# Mutational analysis of a nanobody designed against ClpS

The target is ClpS from Gammaproteobacteria, an adapter protein that delivers substrates to the ATP-dependent ClpAP protease.

Target sequence: MSKDKSWLDFDHLAEDDLREALKPPSMYKVILMNDDYTPMEFVIDVLQKFFSYDVERATQLMLTVHYQGKAICGVFTAEVAETKVALVNKYARENDHPLLCTLEKA

The site combines a ClpS loop, Asn34 to Pro39, with helical surfaces bearing Met40, Glu41, Leu63, His66 and Tyr67. The binder is a 117-residue nanobody with three binding loops, CDR1 to CDR3.

Starting design: QLQLVESGGGLVQAGGSMRLSCAASGFSGDYPMGWHRQAPGKQRELVAKIFRGATIYDDSVKGRFTISRDNTKNTVYLQMNSLKVEDTAVYYCAAEDVKYLGGPVYWGQGTQVTVSS

Predicted starting complex, target first:
Amino acid sequence: MSKDKSWLDFDHLAEDDLREALKPPSMYKVILMNDDYTPMEFVIDVLQKFFSYDVERATQLMLTVHYQGKAICGVFTAEVAETKVALVNKYARENDHPLLCTLEKA
Amino acid sequence: QLQLVESGGGLVQAGGSMRLSCAASGFSGDYPMGWHRQAPGKQRELVAKIFRGATIYDDSVKGRFTISRDNTKNTVYLQMNSLKVEDTAVYYCAAEDVKYLGGPVYWGQGTQVTVSS
């Protein structure tokens, strides 16, 4: 945590960029939210298609979404999580379902 | 005609066990089944659901209650172990028809479970 800067070693302007690049990436939860209109089978399909769950695990997560309000589908880096959210929401709208996928910092 | 009939409720001492059954008739296809409960003065709350072998439980009953389903008898069971006074409630069987968007939840009449200290 303590950082000693050496003005003799390199351009001090770059040191903060290097420290940020070397930190572990922030992780994000990708979350599916319940609604009253999306079919249960579609939620299972989404979980298998975009999150690689087998049918048993996808069904358990679907039950969590439907009866408990929401479920965490996975934890990813920001870019991957944003891509997953965008793809799921696009797929849902292309199939005329209001299913909402969101993200939040883990 | 769609029908859910619960059985197995009654009086039990704290720490004891009880098994509830719910026989379904008139339902076709593959649908979630499970249990909700309503304590005096409280809203009806989820206890457990089962669908295609997958299960979920409310956090208050995890590790103590087990839901199972016998598809040959079209019957769902709730095994309740390590019962607490706060588990006292009317327990309702529920089935949900997923073929119809916004379709109805079908409820049984309920069975009383009373846990005495």

Residues are numbered sequentially along each chain, not by an antibody scheme. No experiment underlies the structures or binding outcomes; all are computed. Each mutant is made from and compared with the template, the best design so far.

## I56N

Binder Ile56 in CDR2 rests against target Leu63 and Tyr67. In the prediction, I56N appears to impair binding severely. The mutant cannot be placed reliably on ClpS, so its contacts are unknown. A polar amide is probably a poor partner for these hydrophobic side chains, and the starting design remains the template.

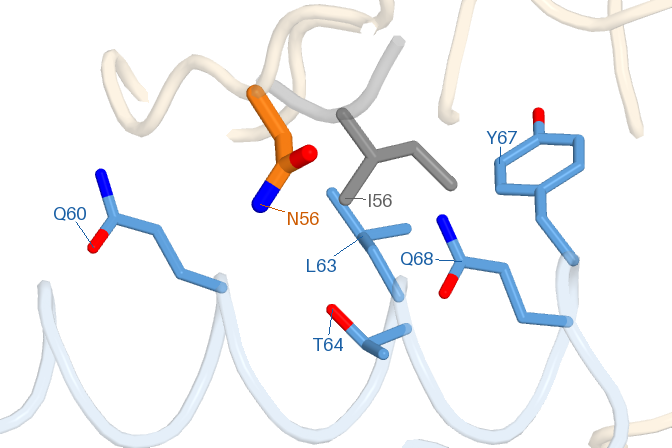
I56N near target Leu63 and Tyr67, with the old side chain in gray, the new one in orange and target residues in blue. The close-ups each come from a single predicted structure, whose polar contacts are dashed; the text follows the consensus of the predictions, so the two can differ.

## F51W and R52S

In CDR2, Phe51 contacts target Thr59, Met62 and Leu63, while Arg52 forms a salt bridge with Glu41. Relative to the template, the pair weakens the predicted association and is discarded. Trp51 trades Thr59 for target Met40 and Ile44, and Ser52 makes no stable contact. Either the lost charge pair or the bulkier ring could be responsible.

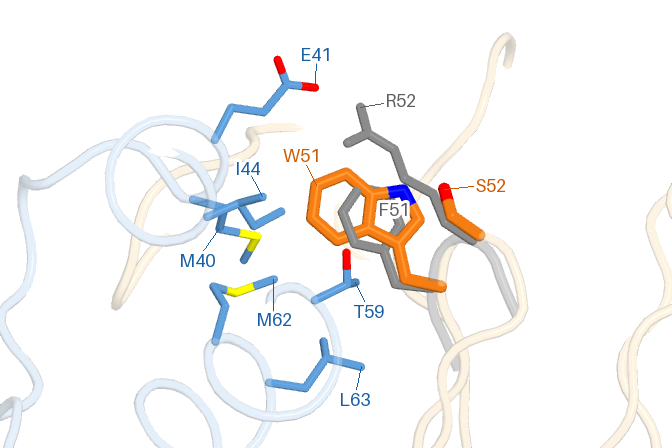
F51W and R52S with target Met40, Glu41, Ile44, Met62 and Leu63.

## P32V and Y100R

Pro32 in CDR1 touches target Met40, whereas Tyr100 in CDR3 has no persistent partner. The double mutant is predicted to bind more tightly and becomes the template. Val32 keeps Met40 and also reaches target Leu63 and Tyr67, while Arg100 finds no steady contact. Wider coverage of the hydrophobic patch is a plausible cause, although the two mutations are not tested separately.

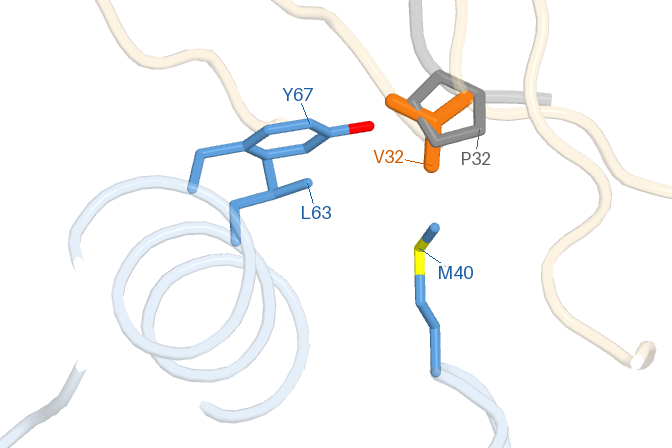
P32V with target Met40, Leu63 and Tyr67.

## V32G

Binder Val32 now lies against target Met40, Leu63 and Tyr67. Modelled in complex with ClpS, V32G is seemingly a much weaker binder. Gly32 holds none of these contacts, and removing the side chain likely leaves a gap over the patch. Binder Leu101 gains some contacts and loses others, without rescuing the mutant. Valine is retained.

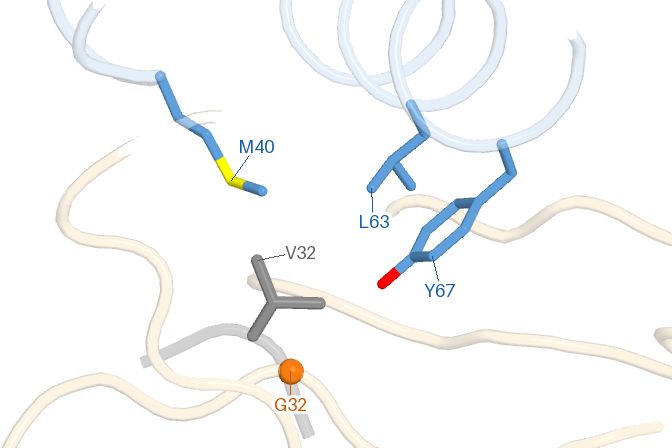
V32G with target Met40, Leu63 and Tyr67.

## F51I

The ring of binder Phe51 spans target Thr59, Met62 and Leu63. F51I is classed as roughly neutral for predicted affinity and is not adopted. Ile51 touches only Leu63. Binder Arg52 loses its salt bridge to target Glu41, but binder Lys99 now contacts that glutamate and the like-charged binder Asp30 is no longer near it. These changes may offset one another.

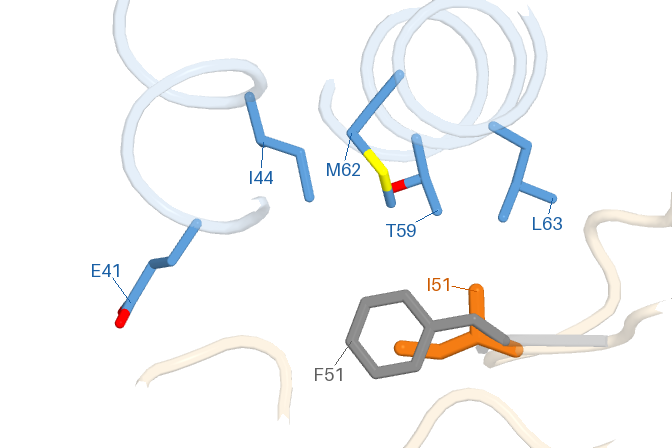
F51I with target Glu41, Thr59, Met62 and Leu63.

## V32L and V98T

Binder Val32 contacts target Met40, Leu63 and Tyr67, and Val98 in CDR3 both touches Met40 and shares a backbone hydrogen bond with it. Together, V32L and V98T appear to improve computed binding, and both are carried forward. The new residues keep the same partners. Elsewhere, binder Ile56 regains target Tyr67, and Arg100 bonds to the backbone of target Asp36 and rests on Tyr37. The gain may come from these indirect adjustments, but this mutant alone cannot assign it to either mutation.

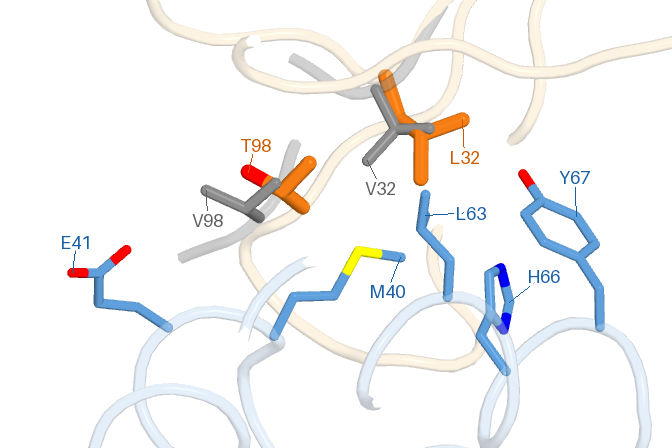
V32L and V98T with target Met40, Glu41, Leu63 and Tyr67.

## R52D and E96T

Binder Arg52 pairs with target Glu41, while Glu96 in CDR3 touches Met40 and hydrogen bonds to His66 and Tyr67. Relative to the template, these mutations greatly weaken the modelled association and are rejected. Asp52 has no stable partner, and Thr96 keeps only Met40. Reversing a charge near Glu41 and removing the hydrogen bonds could both be costly.

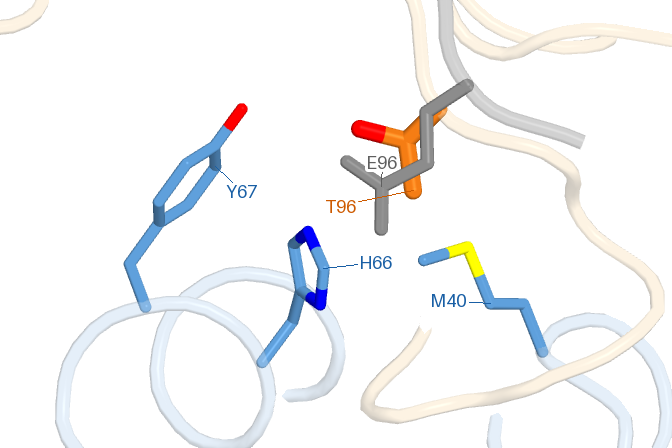
E96T with target Met40, His66 and Tyr67.

## K99A

Lys99 in CDR3 only grazes target Tyr37 and Pro39. K99A is predicted to be on par with the template, which stays unchanged. Ala99 makes similarly faint contact with Tyr37, Thr38 and Pro39, suggesting that the long, charged side chain contributes little here.

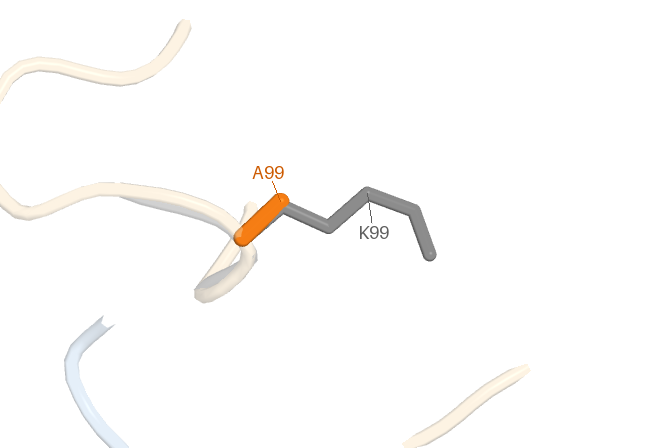
K99A, with no target residue close enough to be drawn.

## L32Y

Binder Leu32 sits against target Met40, Leu63 and Tyr67. When modelled with ClpS, L32Y is seemingly a far weaker binder, and it is dropped. No dependable binding geometry emerges. The likely difficulty is that a large, rigid ring with a polar tip does not fit a space that accepts valine or leucine.

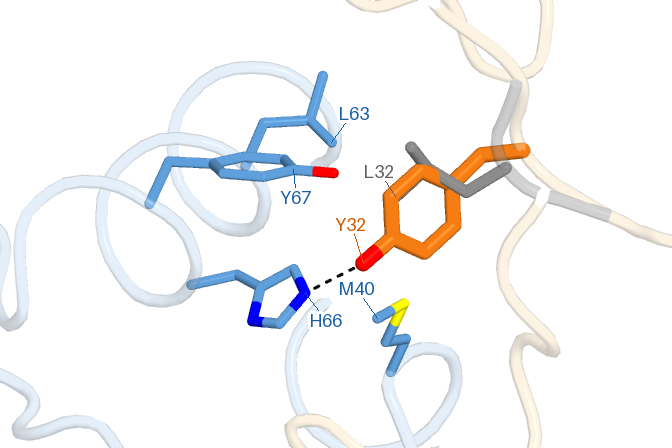
L32Y with target Met40, Leu63, His66 and Tyr67.

## L32V

This mutation returns binder Leu32, which contacts target Met40, Leu63 and Tyr67, to valine. The prediction classes it as affinity-enhancing, and it becomes the template. Val32 touches Met40 and Tyr67 but not Leu63, while binder Phe51 gains target Thr59 and Leu63, and Ala54 gains Gln60. The smaller residue may let CDR2 settle against the helix. This design differs from the earlier Val32 template only by V98T, so threonine appears to account for the benefit of the V32L and V98T pair.

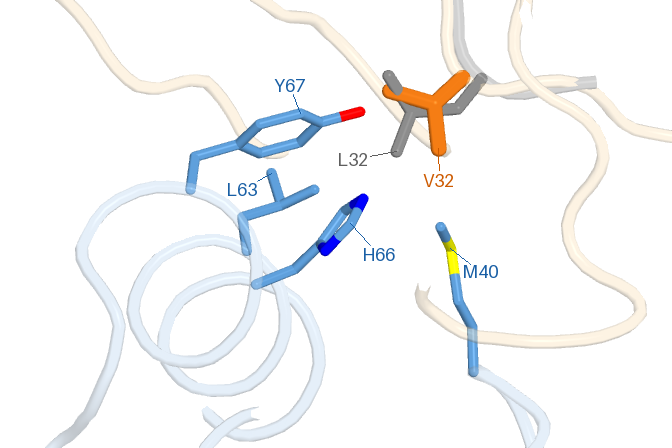
L32V with target Met40, Leu63, His66 and Tyr67.

## V32L and F51I

Binder Val32 contacts target Met40 and Tyr67, and Phe51 covers Thr59, Met62 and Leu63. The combination appears to impair predicted binding and is not kept. Leu32 adds Leu63, Ile51 holds only Leu63, and binder Glu96 loses its packing against target Met40 and Tyr67. The preceding comparison already favors valine over leucine, so V32L may suffice to explain the decline. F51I, neutral in an earlier template, has an uncertain share.

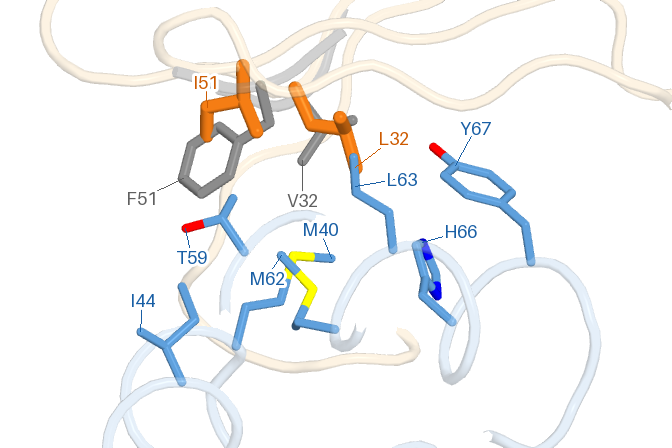
V32L and F51I with target Met40, Thr59, Met62, Leu63 and Tyr67.

## T98M and K99I

Binder Thr98 lies against target Met40 and bonds to its backbone, while Lys99 brushes Pro39. Against the template, the two mutations sharply weaken the computed association and are discarded. Met98 touches Met40 and Met62 but loses the backbone bond, and Ile99 has no lasting contact. Binder Arg100 also loses its bond to target Asp36. Since position 99 tolerates alanine, the longer methionine may be displacing CDR3, although an effect of isoleucine is not excluded.

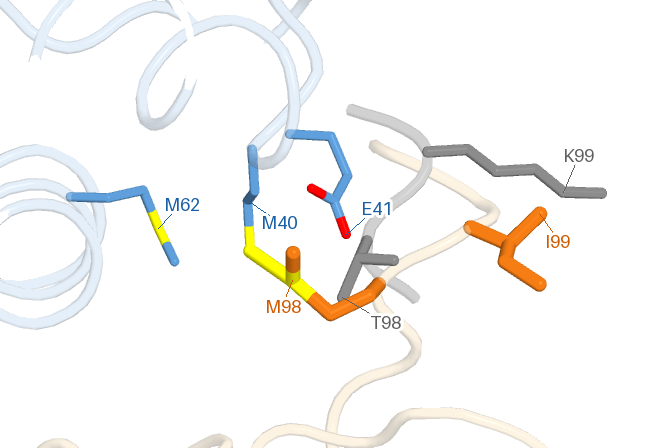
T98M and K99I with target Met40, Glu41 and Met62.

## I56T and L101K

Binder Ile56 contacts target Leu63, Thr64, Tyr67 and Gln68. Leu101 in CDR3 nestles among target Asp35, Asp36, Thr38, Val43 and His66, its backbone bonding to Thr38 and His66. The double mutant is expected to bind far more loosely, and the template stands. Thr56 keeps Leu63 and Tyr67 and hydrogen bonds to Gln68. Lys101 bonds to Asn34, His66 and the backbones of Asp35 and Thr38, but loses Val43, while binder Arg100 and Gly102 lose their bonds to Asp36. The new polar contacts probably fail to repay the lost hydrophobic packing and the cost of partly burying a charge.

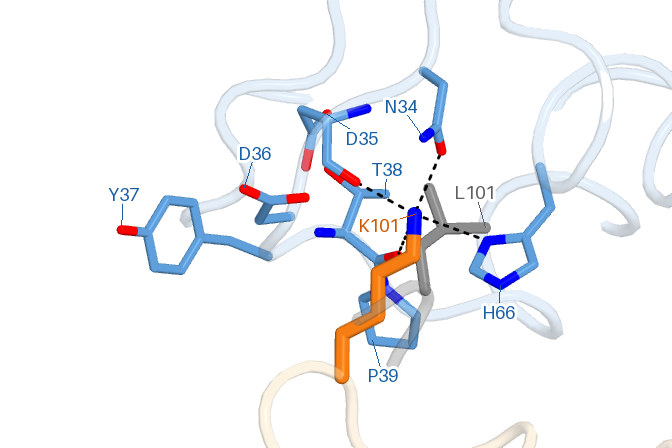
L101K with target Asn34, Asp35, Thr38 and His66, the old binder overlaid on the new pose.

## F51N and A54V

In CDR2, Phe51 meets target Thr59, Met62 and Leu63, and Ala54 meets Thr59 and Gln60. The modelled mutant is seemingly a weaker binder and is set aside. Asn51 retains only Leu63, while Val54 adds target Glu56. Isoleucine at position 51 loses the same contacts without a penalty in an earlier template, so the cause may instead be the polarity of asparagine or the added bulk at position 54.

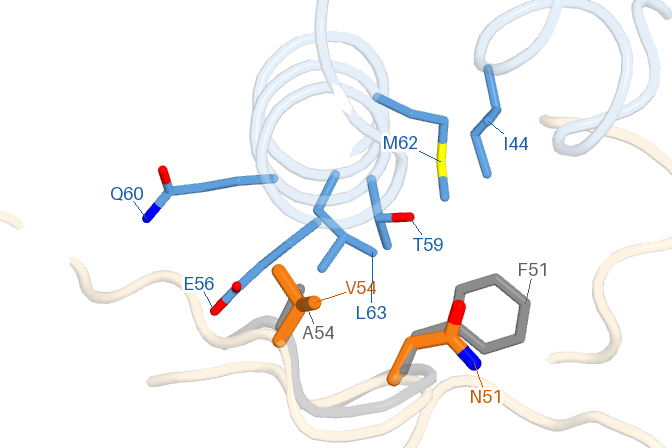
F51N and A54V with target Glu56, Thr59, Gln60, Met62 and Leu63.

## T98S

Binder Thr98 engages target Met40 through packing and a backbone hydrogen bond. T98S is classed as approximately neutral in computed affinity, and threonine stays. Ser98 preserves both interactions, suggesting that the methyl group is dispensable. Valine makes them too, so the direct contacts do not explain the apparent preference for a small hydroxyl-bearing residue.

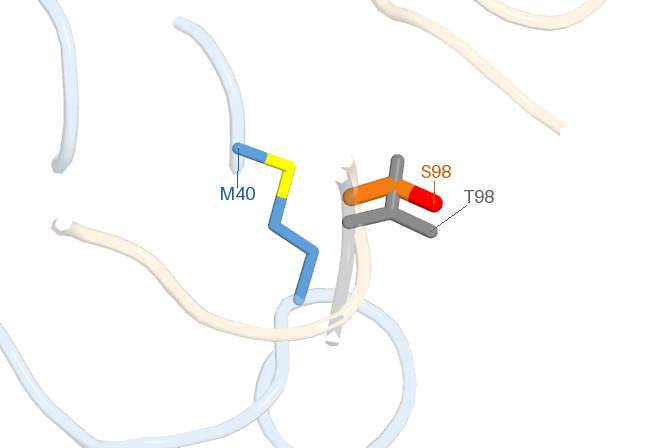
T98S with target Met40.

## E96D and L101Y

Binder Glu96 touches target Met40 and bonds to His66 and Tyr67, while Leu101 fits between the target loop, Val43 and His66. E96D with L101Y appears to impair modelled binding and is not adopted. Asp96 reaches only Tyr67. Tyr101 lies along target Asp36 to Pro39, without Val43, His66 or the former backbone bonds, and binder Thr98 and Arg100 also lose hydrogen bonds. The shorter acid, the larger ring or both may unseat CDR3.

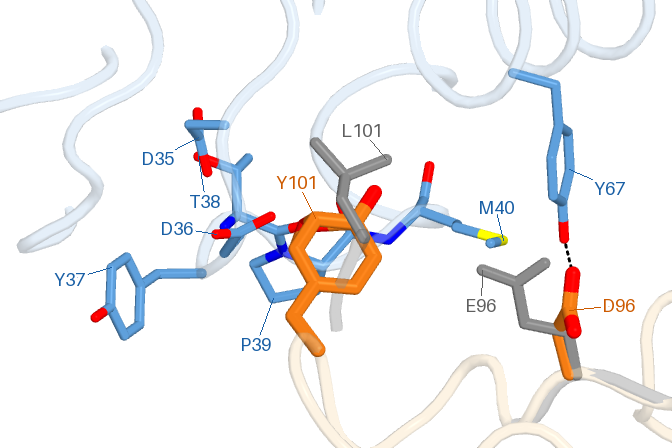
E96D and L101Y with target Asp35 to Met40 and Tyr67, the old binder overlaid on the new pose.

## The design carrying P32V, V98T and Y100R

The best design overall is the template produced by L32V. It differs from the start by P32V, V98T and Y100R and is predicted to bind far better, with a confidently modelled interface.

Final sequence: QLQLVESGGGLVQAGGSMRLSCAASGFSGDYVMGWHRQAPGKQRELVAKIFRGATIYDDSVKGRFTISRDNTKNTVYLQMNSLKVEDTAVYYCAAEDTKRLGGPVYWGQGTQVTVSS

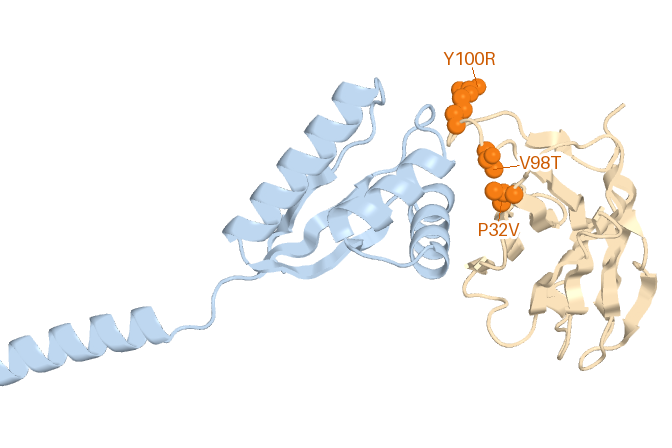
The final complex, with ClpS in pale blue, the binder in pale orange and the side chains changed by P32V, V98T and Y100R as orange spheres.

## What ClpS wants from a binder

The predictions favor hydrophobic cover for target Met40, Leu63 and Tyr67, supplied by binder Val32, Phe51 and Ile56. Size matters at position 32, where valine outperforms leucine, and glycine and tyrosine fare very poorly. Position 51 accepts isoleucine in one template. Arg52 offers a complementary charge to target Glu41, although its contribution is never isolated.

In CDR3, the favored arrangement has Glu96 reaching target His66 and Tyr67, threonine or serine at position 98 bonding through its backbone to Met40, and Leu101 seated against Val43 and His66. Binder Arg100 and Gly102 hold the backbone of target Asp36, while Lys99 can give way to alanine.

The predictions argue against asparagine at position 56. Less directly, because the evidence comes from paired mutations, they also disfavor threonine at 56, asparagine or tryptophan at 51, shorter residues at 96, methionine at 98, and lysine or tyrosine at 101. Overall, they favor well-fitted nonpolar side chains and intact backbone hydrogen bonds over added bulk or extra polar contacts.